The target was the short form salivary protein D7R3, from Nematocera.

Target sequence: MFGKLLPCAILVWCLFSLGQARQEETVEECERNIPASLKGRVCELRQYTPVQGKDMDSHMQCVLEVLGFVEDNGELVFQELLGVLKMVDPDGDHASSMKKCNAEAEKVDTSSKANTFYTCFLGTSSAQAFKYAVDYVELLRAGKLDMGTTFNAGQVSALMKQIDDGLCN

Starting minibinder sequence: QVFNLRESGFSRREEQRFRRMYRRFRERMARDRPEVGTEEERERLEFRVRWHERLMQRMLERRMRRVERREAAAAQ

Backbone model:
Amino acid sequence: MFGKLLPCAILVWCLFSLGQARQEETVEECERNIPASLKGRVCELRQYTPVQGKDMDSHMQCVLEVLGFVEDNGELVFQELLGVLKMVDPDGDHASSMKKCNAEAEKVDTSSKANTFYTCFLGTSSAQAFKYAVDYVELLRAGKLDMGTTFNAGQVSALMKQIDDGLCN
Amino acid sequence: QVFNLRESGFSRREEQRFRRMYRRFRERMARDRPEVGTEEERERLEFRVRWHERLMQRMLERRMRRVERREAAAAQ
Repeated sequence: MFGKLLPCAILVWCLFSLGQARQEETVEECERNIPASLKGRVCELRQYTPVQGKDMDSHMQCVLEVLGFVEDNGELVFQELLGVLKMVDPDGDHASSMKKCNAEAEKVDTSSKANTFYTCFLGTSSAQAFKYAVDYVELLRAGKLDMGTTFNAGQVSALMKQIDDGLCN
Repeated sequence: QVFNLRESGFSRREEQRFRRMYRRFRERMARDRPEVGTEEERERLEFRVRWHERLMQRMLERRMRRVERREAAAAQ
């Protein structure tokens, strides 16, 4: 992994990354930088409550971009999200729900694409798998689950409950 | 073919952290292989391995972006 991919990634990174890319590396970091109108609502948002508005659009762009599910322009990284959905719920038909919600996101402004997809997808039959996928990747990126750990709903739920209990009184 | 992350601007601590994460991942994947019995189970394991490798690559790329922005800011 580090050998062949790392040198190529560094060169490509230098050429493309001097632009407008976000610096946040974890969902917690997105939450620390959350827009003022949403301060105090982090616990509500962590329960997957959909919210409309420019500030939520910005927050969801940060969160989904950090998780690797959208690009910096809000475009869905289809195979990345589908991959984790198949790991958390291998028998579900997630591609159809993703295509439906991606079509909705394509109709809106770049700044609203992530939140539009998020809100739409939470209304599909894939909603539970999506919540598991977001939780699982958040834990992996935060270092609270080791890389390579098989998804387990009980484990992920217990870890997320610990985090949420510490954050939300 | 291990790349020296310190030459990429990573601190010694950051480099050690990424090296440990990758080493533990490889050890875990090697340990878990005997548990895969069917072709379908093997394909799911292979898919999980590749997916986590991509995640680690994206984490590294994102950290490199942050380091480069820090260096660019220091130059101003």

All structures and binding outcomes here were predicted by computer, and none was measured.

The first trial put leucine in place of Phe18 and arginine in place of Leu55, and the binder was predicted to fall far short of the starting design. Leu55 had rested against the target's Leu140, Arg141 and Met147. Arginine formed a salt bridge with target Glu80, but left the nonpolar partners and brought positive charge beside target Arg141, a plausible cost. Leu18 found target Leu11 and Leu15 as the binder shifted. The starting sequence remained the working design.

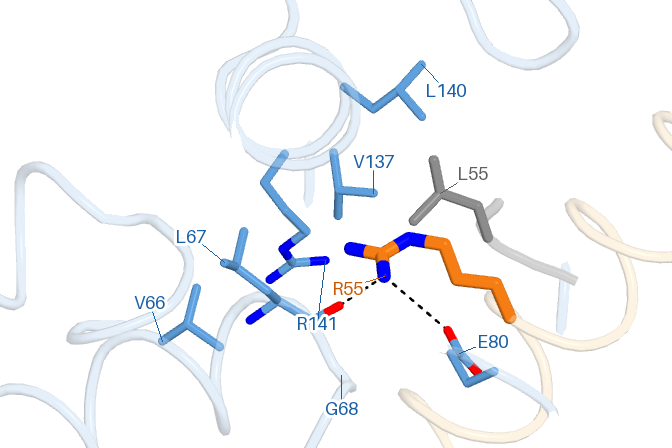
Arginine (orange) in place of Leu55 (gray), with target residues in blue, including Glu80, Leu140 and Arg141. Each close-up shows one of several predicted models, with close polar atoms joined by dashes; only those that persist from model to model count as bonds in the text.

With isoleucine in place of His52 and tryptophan in place of Glu61, the model gave a far inferior binder. No reliable pose emerged, so only the old contacts could be read. His52 had nestled among the target's Tyr136, Leu140, Met147 and Gly148, hydrogen bonding to Tyr136 and the Gly148 backbone. Isoleucine's side chain cannot make such bonds, although the bulky tryptophan, replacing a contact with target Trp13, may also have contributed.

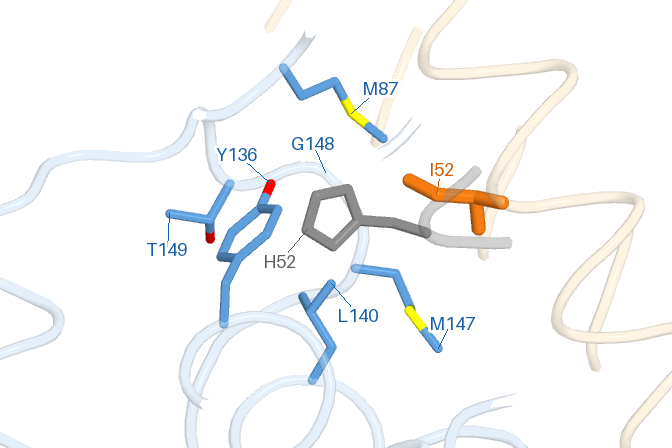
Isoleucine in place of His52, with target Tyr136, Leu140, Met147 and Gly148.

Alanine in place of Arg19, together with glutamine in place of Met59, seemed to hurt predicted binding badly. Position 19 had no stable partner before or after. Met59 had lain against target Arg141 and Met147, whereas glutamine kept only Arg141 and the binder moved. A polar amide was probably a poor substitute for methionine beside that greasy target side chain.

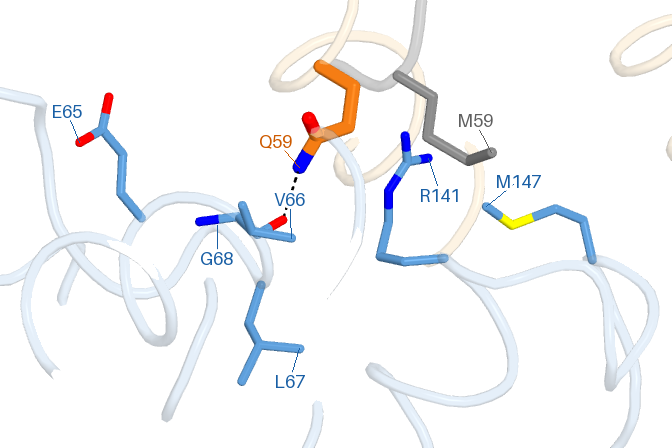
Glutamine in place of Met59, with target Arg141 and Met147.

After aspartate went in place of Phe25 and isoleucine in place of Arg69, the predicted affinity was much lower. The complex could not be modelled with confidence. Phe25 had covered target Met147 and Gly148, an unwelcoming spot for a charge, and Arg69 had hydrogen bonded to the backbone of target Gly19 and Ala21. Either loss could have mattered.

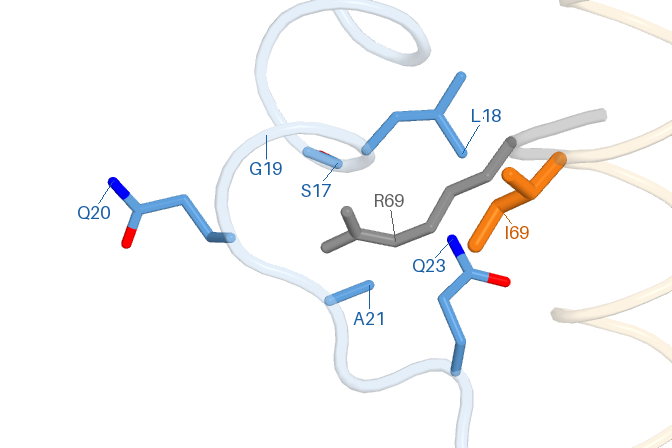
Isoleucine in place of Arg69, with target Gly19, Ala21 and Gln23.

The variant with leucine in place of Val2 and alanine in place of Arg65 was predicted to bind about as strongly as the working design. Position 2 stayed clear of the target. Alanine gave up Arg65's contacts with target Trp13 and Ala21 and the pose moved, so those contacts appeared dispensable. Neither substitution was kept.

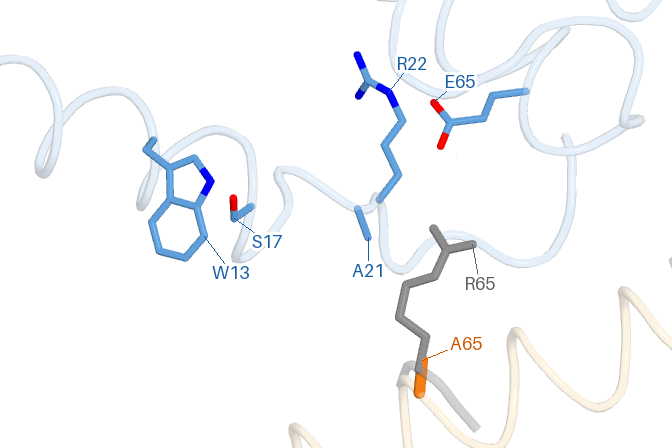
Alanine in place of Arg65, with target Trp13 and Ala21.

Aspartate in place of Ser8 and phenylalanine in place of Met59 rendered the modelled binder far less sticky. Position 8 made no lasting contact in either form, and phenylalanine retained methionine's partners, target Arg141 and Met147. Farther along the helix, binder Met64 and Arg65 lost target Ile10 and Trp13. A rigid ring may have fitted less well than a flexible chain, but the contacts did not explain so large a drop.

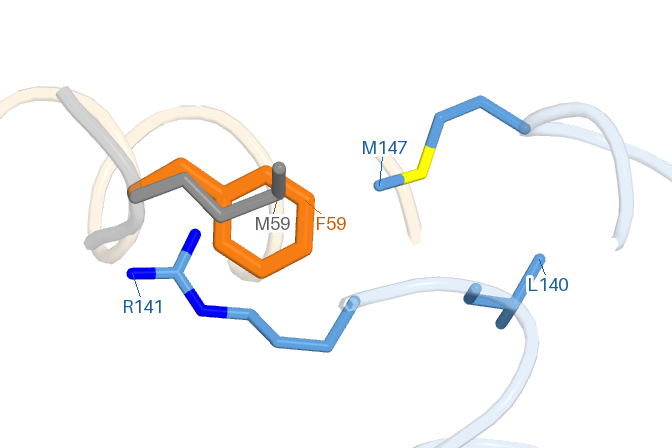
Phenylalanine in place of Met59, with target Leu140, Arg141 and Met147.

With leucine in place of Phe3 and lysine in place of Arg63, the binder roughly matched the working design in the prediction. Leucine let go of target Pro7, apparently at little cost. Lysine preserved the salt bridge to target Glu25, as one positive side chain often can for another. The working design stayed unchanged.

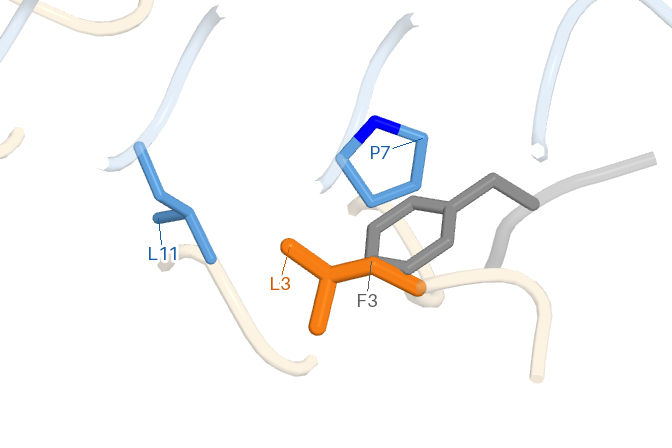
Leucine in place of Phe3, with target Pro7 and Leu11 and the old binder overlaid on the new pose.

Installing methionine in place of Phe25 and aspartate in place of Arg66 produced a far poorer predicted binder. Arg66 had formed salt bridges with target Glu25 and Glu29, and aspartate replaced that attraction with a negative charge near Glu25. Methionine at position 25 still touched target Met147 but no longer Gly148. The binder shifted, and its Arg48 and Trp51 lost hydrogen bonds to the target backbone. Charge repulsion was a likely contributor, though it was not tested alone.

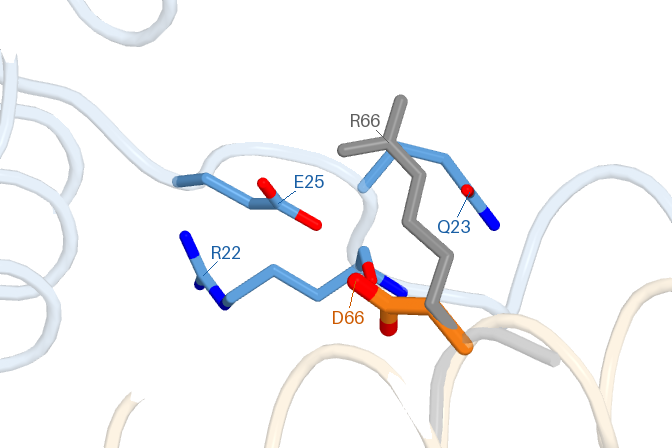
Aspartate in place of Arg66, with target Gln23 and Glu25 and the old binder overlaid on the new pose.

Valine in place of Gln1, paired with arginine in place of Phe18, appeared very damaging to computed binding. Gln1 had only grazed target Phe2, Phe18 had no regular target partner, and neither replacement found one. Yet the pose changed, separating binder Met21 from target Met147. Direct contacts offered little explanation; Phe18 may have helped to support the binder's own helices.

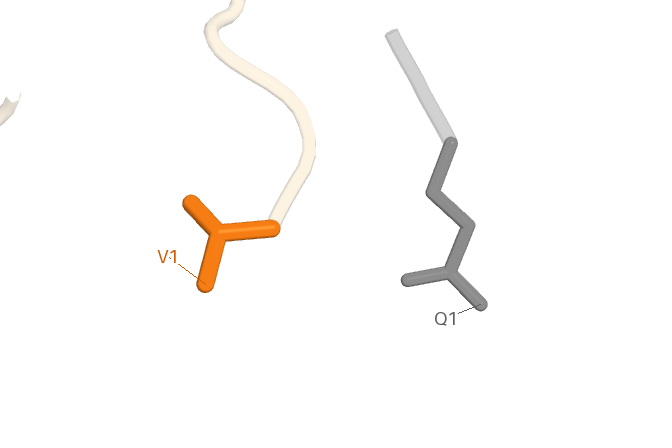
Valine in place of Gln1, with the old binder overlaid on the new pose and no target residue near enough to draw.

With isoleucine in place of Trp51 and tyrosine in place of Arg62, the predicted affinity was about the same. Trp51 had hydrogen bonded to target Glu80 and spread across a nonpolar patch, of which isoleucine reached only Gly83 and Met87. Tyrosine lost Arg62's salt bridge to target Glu65, but lay against Glu25, Glu65 and Val66 and removed a positive charge from beside target Arg141. Gains and losses may have cancelled as the binder resettled. The pair was not carried forward.

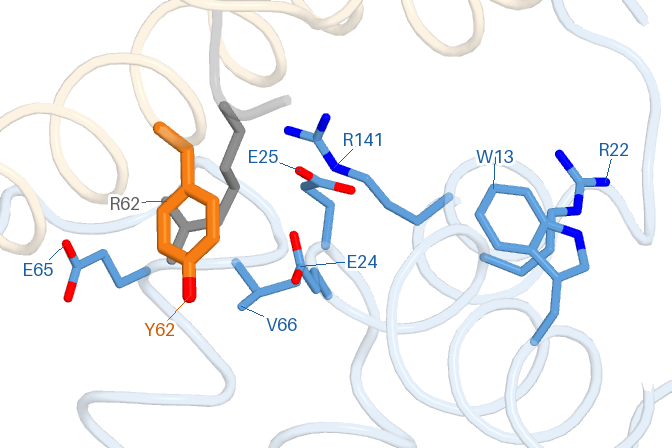
Tyrosine in place of Arg62, with target Glu25, Glu65, Val66 and Arg141.

The variant carrying phenylalanine in place of Tyr22 and tryptophan in place of Arg58 was expected to bind less strongly than the working design. Position 22 lost its contact with target Phe2. Tryptophan abandoned Arg58's salt bridge with target Glu80 and leaned on Glu25 and Arg141 instead. Binder Arg48 and Trp51 lost hydrogen bonds to the target backbone, suggesting that the large ring was accommodated by displacing the helix.

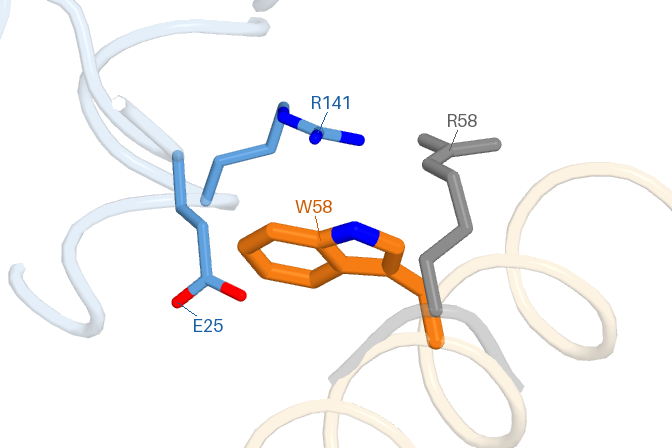
Tryptophan in place of Arg58, with target Glu25 and Arg141 and the old binder overlaid on the new pose.

Tyrosine in place of Phe18 and tyrosine in place of Arg28 made the binder much less sticky in the model. There was no trustworthy pose to inspect. Arg28 had paired with target Asp146 and hydrogen bonded to the Met147 backbone, and neutral tyrosine could not supply that salt bridge. However, every trial that altered Phe18 had also gone badly, so the blame could not be assigned.

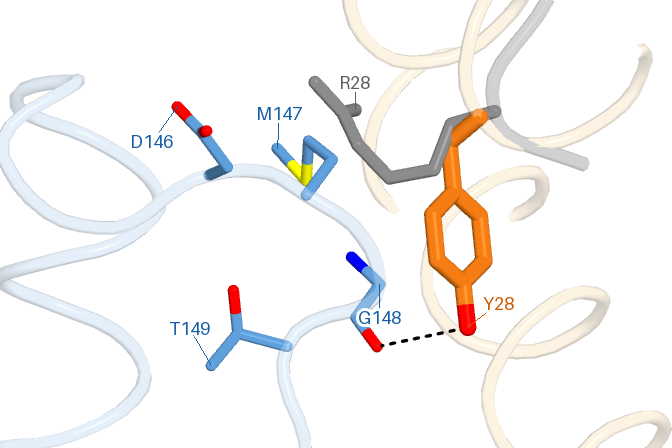
Tyrosine in place of Arg28, with target Asp146, Met147, Gly148 and Thr149.

With phenylalanine in place of Met59 and methionine in place of Arg63, the binder was predicted to underperform the working design. Phenylalanine again met target Arg141 and Met147, while binder Leu55 lost touch with Arg141. Methionine at position 63 merely brushed target Glu25, where arginine had made a salt bridge. Losing that polar link may have hurt, although phenylalanine at 59 had now appeared twice in weaker variants.

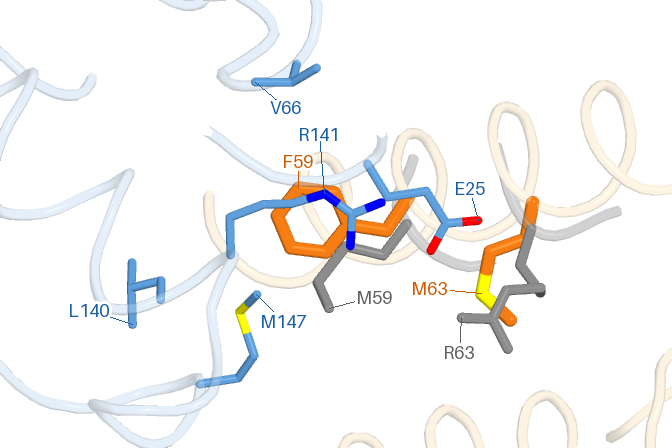
Phenylalanine in place of Met59 and methionine in place of Arg63, with target Glu25, Arg141 and Met147.

Tyrosine in place of Phe3 and leucine in place of Met21 gave an essentially equivalent binder in the prediction. Leucine maintained the nonpolar contact with target Met147. Tyrosine released target Pro7, and the binder also lost contacts with target Ile10 and Trp13, again suggesting that this end of the target contributed little. Neither substitution was retained.

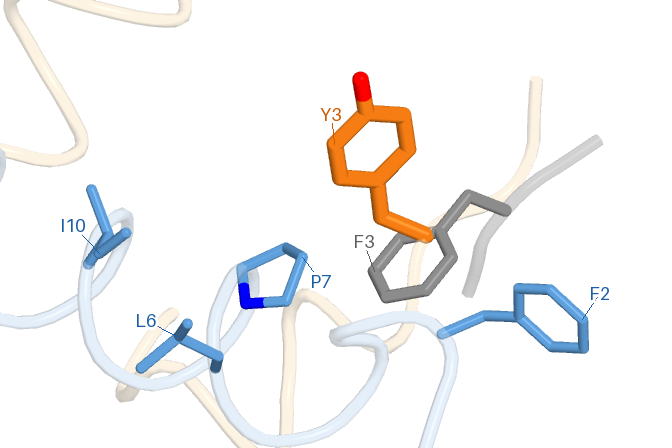
Tyrosine in place of Phe3, with target Phe2, Leu6, Pro7 and Ile10.

Histidine in place of Arg58, along with lysine in place of Arg66, seemed to help predicted binding. Histidine gave up the salt bridge to target Glu80, but settled against target Gly68 and Arg141 and hydrogen bonded to the latter. Smaller than tryptophan and usually neutral, it plausibly suited a spot beside a positive charge. Lysine kept the salt bridges to target Glu25 and Glu29 and also touched Gln23. Their separate contributions were unknown, and both entered the working design.

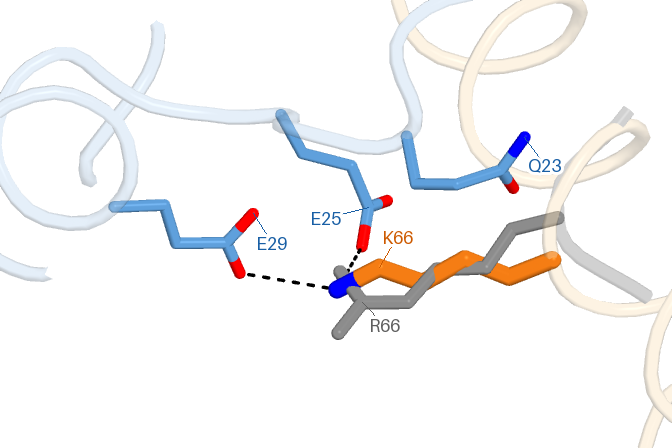
Lysine in place of Arg66, with target Gln23, Glu25 and Glu29.

After isoleucine was put in place of His52 and arginine in place of Lys66, the computed affinity fell far below that of the new working design. Once more, no dependable pose was found. Arginine only restored the starting residue, which had paired with the same target glutamates as lysine. Suspicion therefore fell mainly on the loss of His52 and its hydrogen bond to target Tyr136.

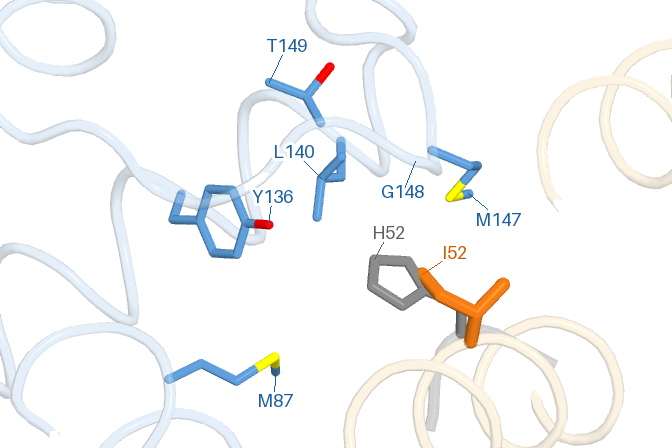
Isoleucine in place of His52, with target Tyr136, Met147 and Gly148.

The variant with glutamine in place of Glu35 and histidine in place of Arg63 was predicted to bind more strongly than the working design. Position 35 remained off the interface. Histidine exchanged the salt bridge with target Glu25 for a hydrogen bond, so a polar partner seemed sufficient there. Binder Arg48 also regained a hydrogen bond to the backbone of target Gly148 that had lapsed in the working design. Neither substitution could be credited alone, and both were carried forward.

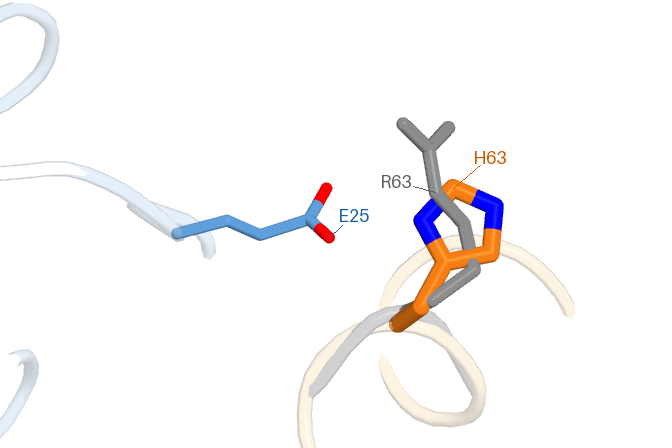
Histidine in place of Arg63, with target Glu25.

Tryptophan in place of Met29 and alanine in place of Arg62 left the modelled binder less sticky. Tryptophan failed to keep methionine's contact with target Gly148. Arg62 had bonded to the backbone of target Glu24, paired with Glu65 and rested on Val66, whereas alanine barely reached Glu25. Since tyrosine had been tolerated there, albeit with another substitution, position 62 may have needed enough bulk to span the gap.

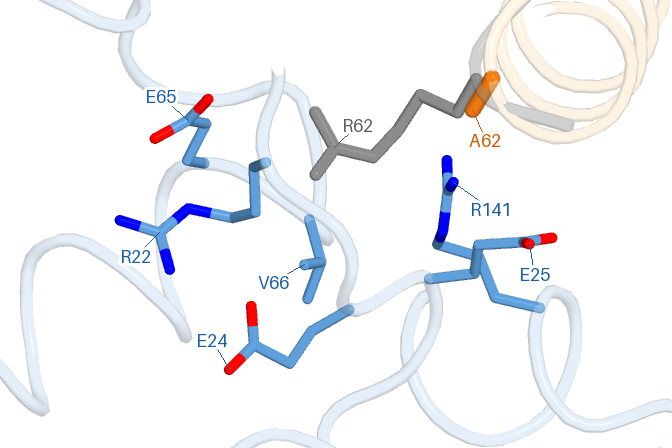
Alanine in place of Arg62, with target Glu24, Glu25, Glu65 and Val66.

The best design overall carried glutamine in place of Glu35, histidine in place of Arg58, histidine in place of Arg63 and lysine in place of Arg66. It was predicted to bind better than the start, with a confidently modelled interface.

Final sequence: QVFNLRESGFSRREEQRFRRMYRRFRERMARDRPQVGTEEERERLEFRVRWHERLMQHMLERHMRKVERREAAAAQ

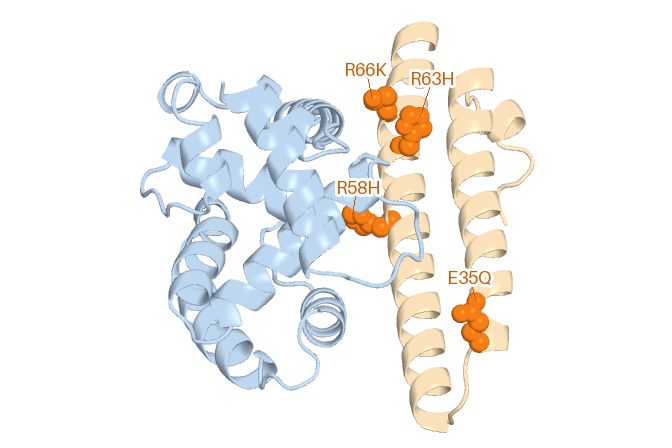
The final complex, with the target pale blue, the binder pale orange and the side chains that differ from the start as orange spheres.

Because substitutions came in pairs, the lessons were inferences. The predictions favored a nonpolar cover for the target's Leu140, Met147 and Gly148, supplied by binder Phe25, Leu55, Met59 and methionine or leucine at 21, with His52 adding hydrogen bonds to target Tyr136 and Gly148. Binder Arg28 and Arg48 held the same target loop through Asp146, Gly148 and Thr150. Binder Phe47 and Trp51 covered target Gly83 and Met87, although isoleucine at 51 was tolerated alongside tyrosine at 62.

Around this core, the predictions favored a compact hydrogen-bonding residue at binder position 58 facing target Arg141, a large side chain at 62 near target Glu65 and Val66, and a polar or positive residue at 63 with a positive one at 66 facing target Glu25. Contacts with target Pro7, Ile10 and Trp13 seemed optional. The changes to avoid, on this computed evidence, were isoleucine at binder position 52, charge at 25 or 55, an acid at 66, large rings at 58 or 59, glutamine at 59, and replacement of Phe18, even though it made no lasting contact with the target.